One serine sets this site apart: in acyl carrier proteins, it is the residue that normally holds the phosphopantetheine arm. Our target is an acyl carrier protein from Streptomyces, and beside that serine lies a largely helical surface of leucine, valine and phenylalanine, with glutamates among them. Every structure and outcome here is computed, with binding judged from modelled interfaces and never measured.

Here is the target: MPAAEIEKVVVEEWCAILETPDHTPDDEFFALGGNSLMAVEFVAKVEQRLGFAFPFEALFVEGTLGSVIEACRSVGAEAS

And here is our starting minibinder, 87 residues long: MDIEEWIEALIRLIRRIEEFLERISDPKAKAALLDQMATLMRLLGVYVALNPDAEFEEREEGGIIIVTIRYKGKTHRFTVDRRRLNQ

Here is the predicted structure of the unmutated complex.
């Protein structure tokens, strides 16, 4: 899966769950009003669309959009 | 997502976090993931209580929290060591 498509999926689901059209790589999921329930839904939807296991530590430890995108791109590259 | 989809998603994610914790040694990452795991286990209890065909049990043994869920004919057990949360 191309790295650009991985980023597109993550950004779309991120913006949808947080109910915002705005995003930057430094945005923090939990600082923007995300909670654990929203995180579970976000992870599930990204996994469904990408077809590989979501690297949850990027979300739950660091929690920025940039860290999530880069982690998903890394997992997607290893799957190819 | 419906109630059953939430239960299934929570079980999958908690199990993956539990398995990941066995492979890492970074104390900051461990603490963050243990905190999230505890929160997710409590959320699982809420959704299980909303499903009449599911059972949730929580007990504590020597500082270890043990959660058992019976759902769709399967038993799932998760543990959180509270001493690790205080480290």
């Amino acid at each position: 899966m191309p790295a650009a498509e991985i980023e597109k999926v993550v950004v779309e689901e991120w913006c949808a769950i947080l109910e915002t059209p705005d995003h930057t790589p430094d945005d923090e999921f939990f600082a923007l009003g995300g909670n654990s329930l929203m995180a579970v839904e976000f992870v599930a939807k990204v996994e469904q669309r990408l077809g590989f296991a979501f690297p949850f530590e990027a979300l739950f430890v660091e929690g920025t959009l940039g860290s999530v995108i880069e982690a998903c791109r890394s997992v997607g590259a290893e799957a190819s | 997502m419906d109630i059953e989809e939430w239960i299934e998603a929570l079980i999958r994610l908690i199990r993956r976090i539990e398995e990941f914790l066995e492979r890492i040694s970074d104390p900051k990452a461990k603490a963050a993931l243990l905190d999230q795991m505890a929160t997710l286990m409590r959320l699982l209890g809420v959704y299980v209580a909303l499903n009449p065909d599911a059972e949730f049990e929580e007990r504590e043994e020597g500082g270890i929290i043990i959660v058992t869920i019976r759902y769709k004919g399967k038993t799932h057990r998760f543990t959180v060591d509270r001493r690790r949360l205080n480290q």

The binder presents two helices. The first runs from Trp6, on the target's Leu37, to Phe20, on the target's Phe56. The second reaches from the target's Val61 back past that serine, Ser36. Every mutation is in the binder, and each variant is built on and compared with the best design so far, which I call the baseline.

We begin with Arg16 to Lys, in the first helix. The arginine forms a salt bridge with the target's Glu47, hydrogen bonds to its Phe54 backbone and rests against its Phe56. The predicted effect is strongly negative. No reliable binding arrangement emerges, and we keep the starting design. Lysine preserves the charge, so the loss probably reflects arginine's longer reach and its ability to donate hydrogen bonds in several directions.

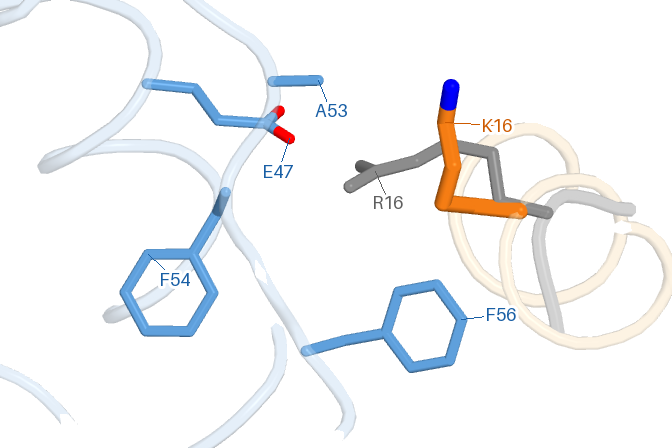
Arg16 to Lys is laid onto the earlier design's pose, with the old side chain gray, the new one orange, and target Glu47, Phe54 and Phe56 blue. In every panel, a dashed line is a polar contact in that particular model; the description keeps to bonds found in a majority of the models.

Next we pair Arg16 to Tyr with Ala32 to Arg. Arg16 engages the target's Glu47, Phe54 and Phe56, while Ala32, in the second helix, just grazes its Phe60. This variant is predicted to impair binding severely. Its position on the target is uncertain, so we have no new contacts to read. Tyrosine cannot form the salt bridge, and an arginine elsewhere apparently does not compensate, though either mutation could be harmful.

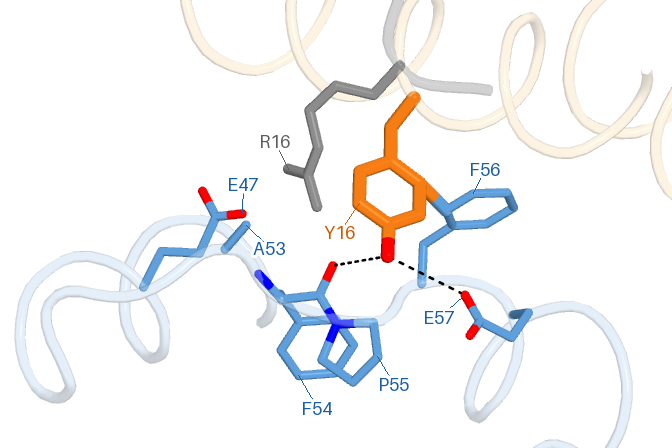
Arg16 to Tyr is shown with target Glu47, Phe54, Phe56 and Glu57.

Now take Leu10 to Phe, Leu33 to Tyr and Gln36 to Ala. Leu10 sits on the target's Val40, Leu33 covers its Phe56 and Val61, and Gln36 hydrogen bonds to its Ser36 while lying against its Phe60. The combination is expected to reduce affinity sharply, and it yields no trustworthy complex. Larger rings may crowd the interface just as alanine removes a hydrogen bond, but we cannot separate those effects.

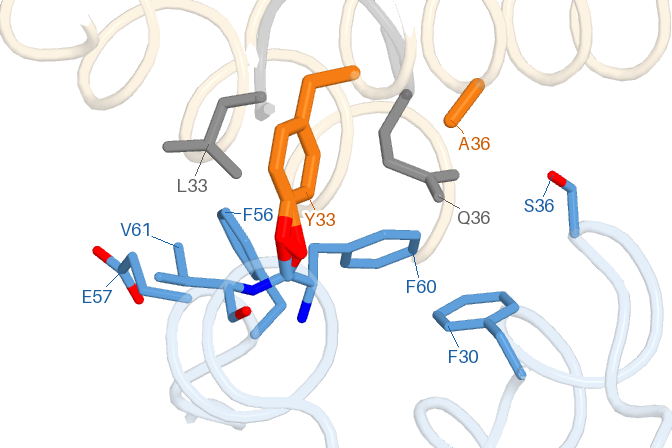
Leu33 to Tyr and Gln36 to Ala appear with target Ser36, Phe56, Phe60 and Val61.

Consider Arg16 to Met, Leu40 to Arg and Leu43 to Asp. Arg16 has its familiar partners around target Glu47. In the second helix, Leu40 skims the target's Ser36, Val40 and Phe60, and Leu43 leans on its Ser36 and Leu37. This set is predicted to be highly damaging, again leaving the binder without a convincing placement. Plausibly, it suffers both from losing the salt bridge and from pushing charges toward nonpolar surface.

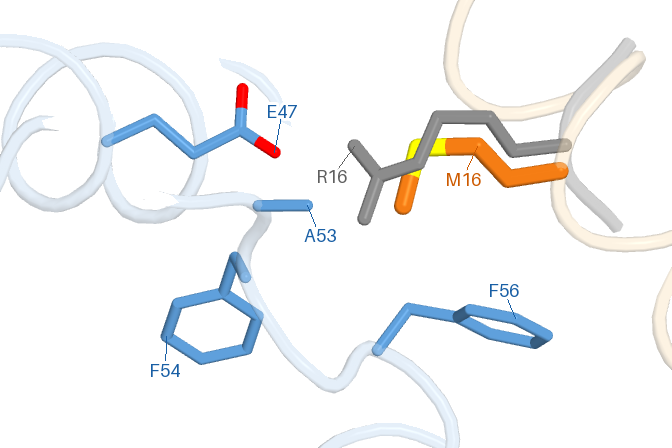
Arg16 to Met is drawn beside target Glu47, Phe54 and Phe56.

What about Ala32 to Ile? The alanine makes only glancing contact with the target's Phe60. This mutation is predicted to improve binding, and it enters the baseline. Isoleucine reaches the target's Val61, although binder Ile17 loses its contact with target Phe60. A larger, branched hydrocarbon probably fills space that a methyl group leaves open.

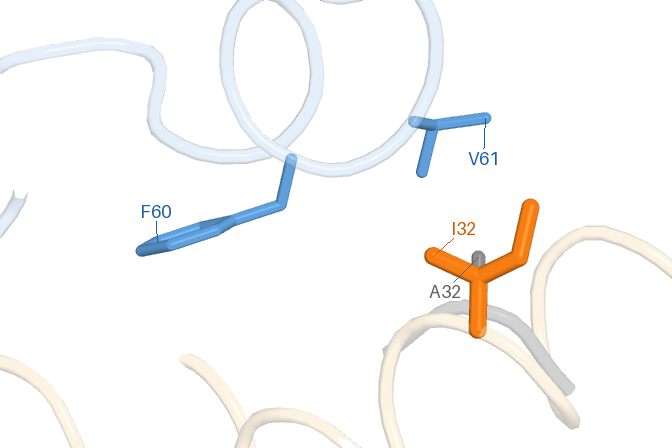
Ala32 to Ile is shown with target Phe60 and Val61.

To that design we add Phe20 to Tyr and Ile65 to Val. Phe20 lies against the target's Phe56 and Glu57, while Ile65, in the second strand, has no consistent contact with the target. The predicted effect is positive, so both carry forward. Tyrosine keeps the same partners, and Val65 stays off the interface. A ring with a hydroxyl may suit this partly polar spot, but the contacts do not explain the gain or assign it to either mutation.

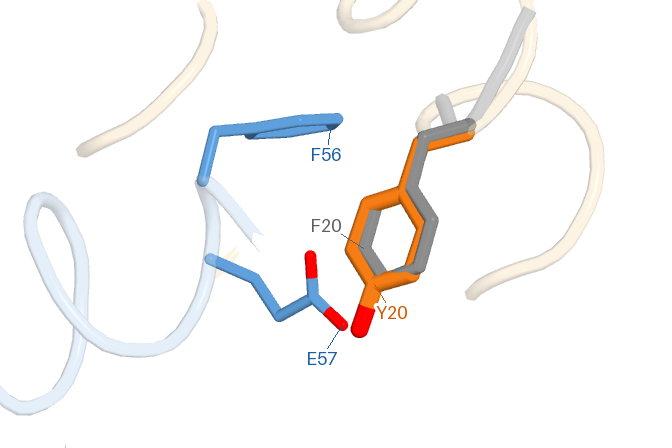
Phe20 to Tyr appears beside target Phe56 and Glu57.

Now Arg16 to Glu replaces the side chain that links the target's Glu47, Phe54 and Phe56. It is expected to reduce affinity greatly. Glutamate still touches target Phe56, but puts a negative charge near target Glu47, so repulsion likely replaces attraction. Farther off, binder Ala29 loses the target's Val61, and binder Leu43 loses the target's Leu37.

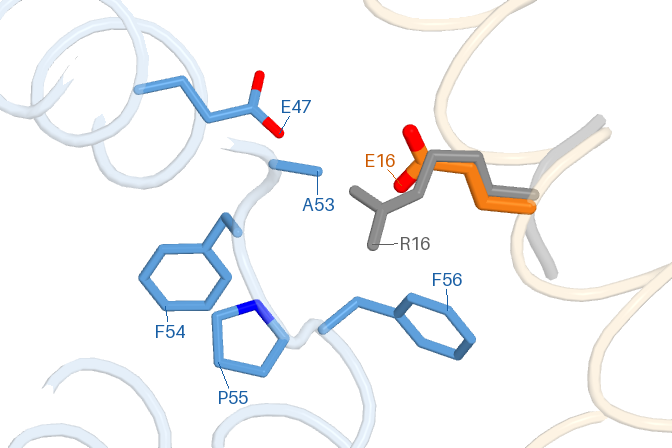
Arg16 to Glu is drawn with target Glu47, Phe54 and Phe56.

In the second helix we try Thr39 to Asp, where threonine only brushes the target's Ser36. The mutation is predicted to be tolerated, with no clear gain, and the baseline stands. Aspartate hydrogen bonds to that serine, and binder Ile17 regains target Phe60. Perhaps the new bond only repays the cost of taking water away from a carboxylate.

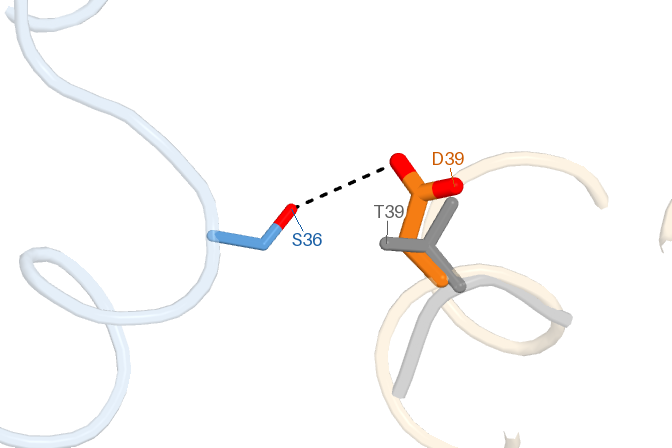
Thr39 to Asp is shown next to target Ser36.

We turn to Trp6 to Met, early in the first helix, where tryptophan spans the target's Leu37, Val40 and Glu41. This is expected to enhance affinity, and we keep it. Methionine holds the target's Leu37 and Val40 without its Glu41, and binder Arg16 gains contact with target Ala53. A flexible chain may fit these aliphatic residues more easily than a broad, rigid ring.

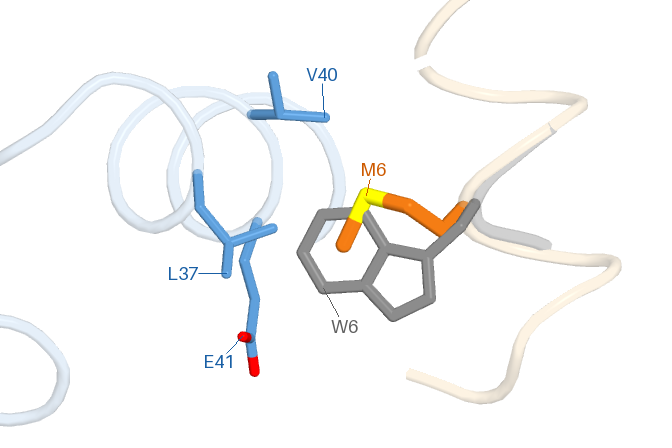
Trp6 to Met appears with target Leu37, Val40 and Glu41.

The next variant combines Ala9 to Gly, Leu13 to Val and Leu43 to Phe. Ala9 lightly touches the target's Val40 and Ala44, Leu13 sits on its Phe56 and Phe60, and Leu43 meets its Ser36 and Leu37. The predicted effect is heavily negative. Val13 trades target Phe56 for target Val40, Gly9 only grazes that valine, and Phe43 keeps the leucine's partners. Binder Leu10 shifts from the target's Val40 to its Leu37, and binder Leu40 picks up target Ser36. The packing seems to rearrange, and glycine and valine may also weaken the helix, but no single culprit is isolated.

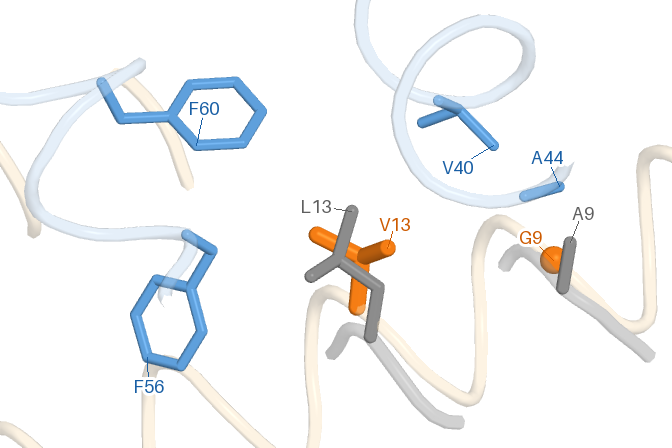
Leu13 to Val and Ala9 to Gly are shown with target Val40, Ala44, Phe56 and Phe60.

Then come Leu10 to Ser, Val67 to Ala and Arg82 to Trp. Leu10 rests on the target's Val40, while Val67, in the second strand, and Arg82, in the third helix, make no lasting contact with the target. Together they are predicted to be advantageous, and all three join the baseline. Ser10 still touches target Val40, and the other two remain off the interface. Binder Met6, Leu13 and Gln36 gain the target's Glu41, Val40 and Phe30, respectively. Meanwhile binder Arg12 loses a salt bridge to target Glu47, Arg16 loses target Ala53, and Leu33 loses target Phe56. A smaller residue may let the helices resettle, but the credit belongs to the group.

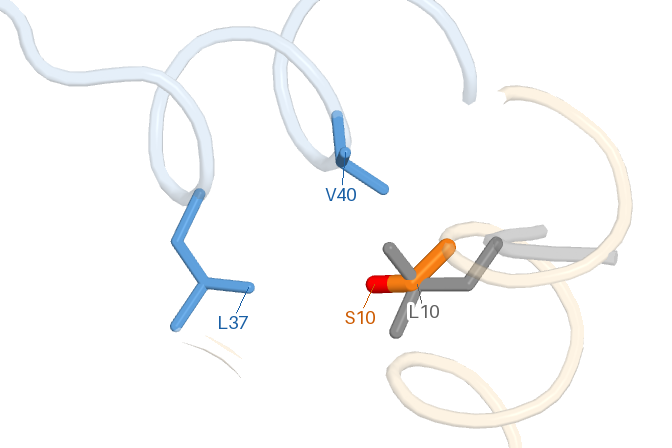
Leu10 to Ser is drawn beside target Leu37 and Val40.

Take Leu43 to Val on its own. By now this leucine contacts the target's Asn35, Ser36 and Leu37. The mutation is predicted to impair binding greatly. Valine scarcely reaches target Leu37, and binder Met6, Ser10 and Gln36 lose the target's Glu41, Val40 and Phe30, respectively. Being hydrophobic is apparently not enough, since valine is shorter than leucine and less comfortable in a helix.

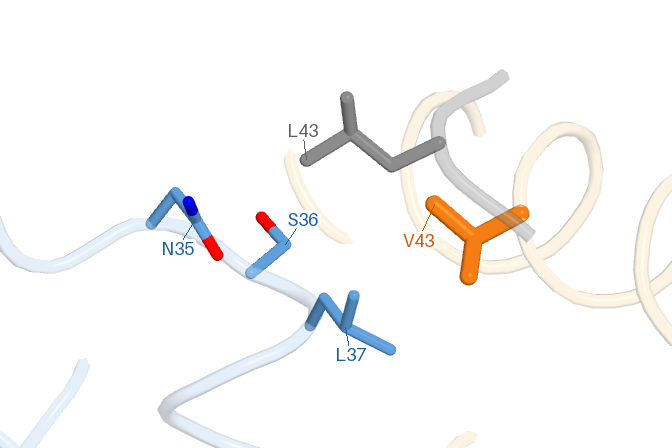
Leu43 to Val appears with target Asn35, Ser36 and Leu37.

Pro27 to Lys changes a residue of the second helix that has no regular partner on the target. Its predicted effect is about neutral, so proline stays. Lysine finds no steady partner either, which probably explains why so little changes, although binder Ser10 loses contact with target Val40.

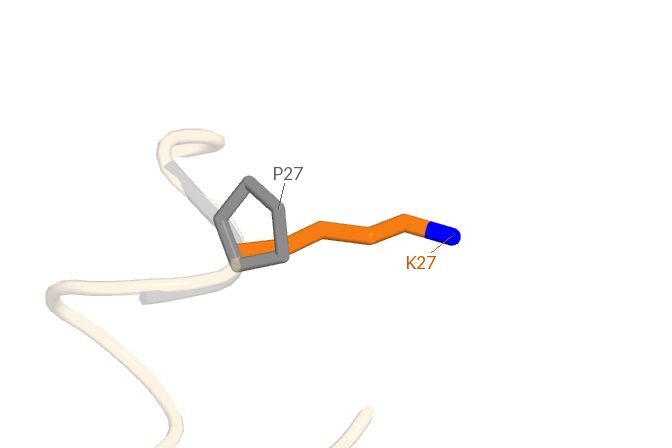
Pro27 to Lys is shown with no target residue near enough to draw.

We now revisit Arg16 to Lys on the current baseline, where arginine still engages the target's Glu47, Phe54 and Phe56. It is predicted to be severely damaging, with no dependable bound arrangement. The intervening gains apparently cannot make charge alone a substitute for arginine's shape.

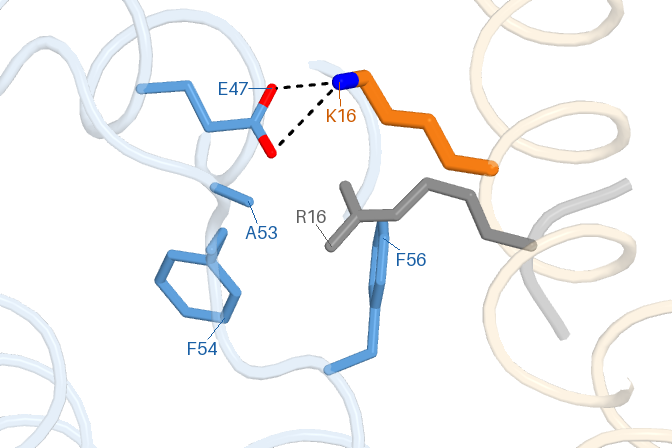
Arg16 to Lys is drawn with target Glu47, Ala53, Phe54 and Phe56.

Thr39 to Asp also returns, with threonine still at the fringe of the target's Ser36. Affinity is expected to stay about the same, and we keep threonine. Aspartate again hydrogen bonds to that serine, and binder Leu40 adds a backbone hydrogen bond to it, but binder Gln36 loses its bond there and Leu43 its packing. Contacts around the serine seem to be exchanged for little net benefit.

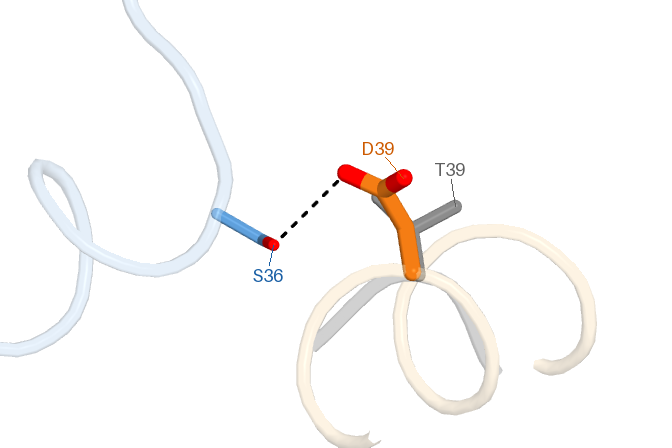
Thr39 to Asp appears beside target Ser36.

Now we combine Arg16 to Lys with Leu43 to Val, changing the partner of the target's Glu47, Phe54 and Phe56 along with the partner of its Asn35, Ser36 and Leu37. The predicted effect is strongly negative, and the binder cannot be placed with confidence. That fits the behavior of each mutation alone, with no sign that either rescues the other.

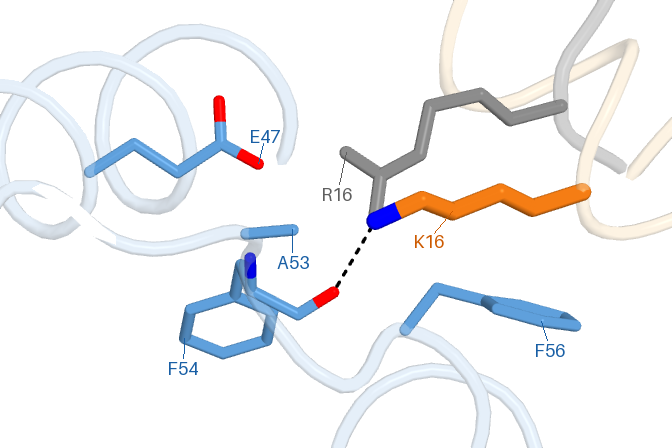
Arg16 to Lys is shown among target Glu47, Phe54 and Phe56.

Consider Arg12 to Lys, in the first helix, where arginine currently has no persistent contact with the target. This is predicted to be tolerated, leaving the baseline unchanged. Lysine forms a salt bridge with target Glu47, which may add little because binder Arg16 already pairs with that charge.

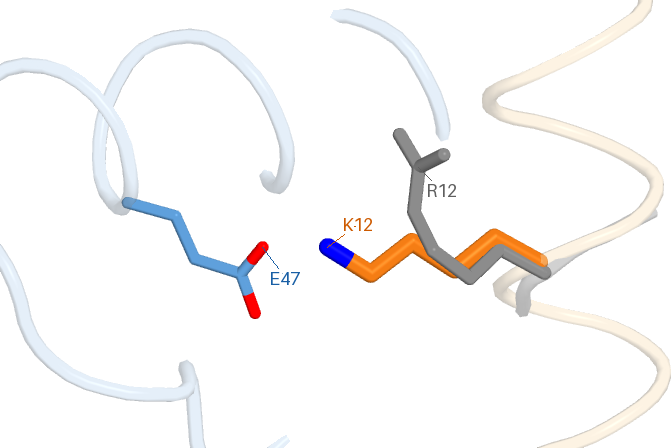
Arg12 to Lys is drawn with target Glu47.

Our best design therefore carries Trp6 to Met, Leu10 to Ser, Phe20 to Tyr, Ala32 to Ile, Ile65 to Val, Val67 to Ala and Arg82 to Trp. Together they are predicted to improve binding greatly over the start, and the interface is modelled with confidence.

Here is its sequence: MDIEEMIEASIRLIRRIEEYLERISDPKAKAILLDQMATLMRLLGVYVALNPDAEFEEREEGGIVIATIRYKGKTHRFTVDWRRLNQ

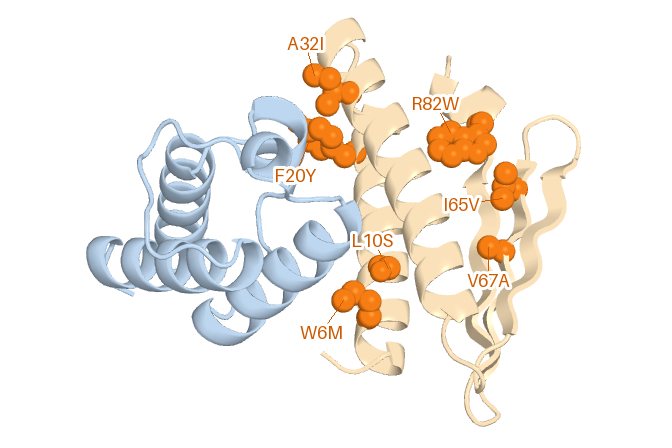
The whole final complex shows the target in pale blue and the binder in pale orange, with side chains that differ from the start as orange spheres.

So what does this target want? The predictions favor arginine at binder position 16, joining the target's Glu47, Phe54 backbone and Phe56. They favor leucine at 43, against the target's Asn35, Ser36 and Leu37. They also favor well-fitted nonpolar side chains: flexible methionine at 6 on the target's Leu37 and Val40, and isoleucine at 32 on its Val61. Binder Leu13 and Gln36 cover the target's Phe60 and its neighbors, though neither is tested alone, and Tyr20 and Ser10 are likewise supported only in combination.

The predictions argue against replacing binder Arg16, even with lysine, against putting a negative charge beside target Glu47, and against shortening binder Leu43 to valine. Extra polar contacts from binder positions 12 and 39 bring no clear predicted gain, so the favored approach is to preserve that arginine and leucine and refine the packing around them.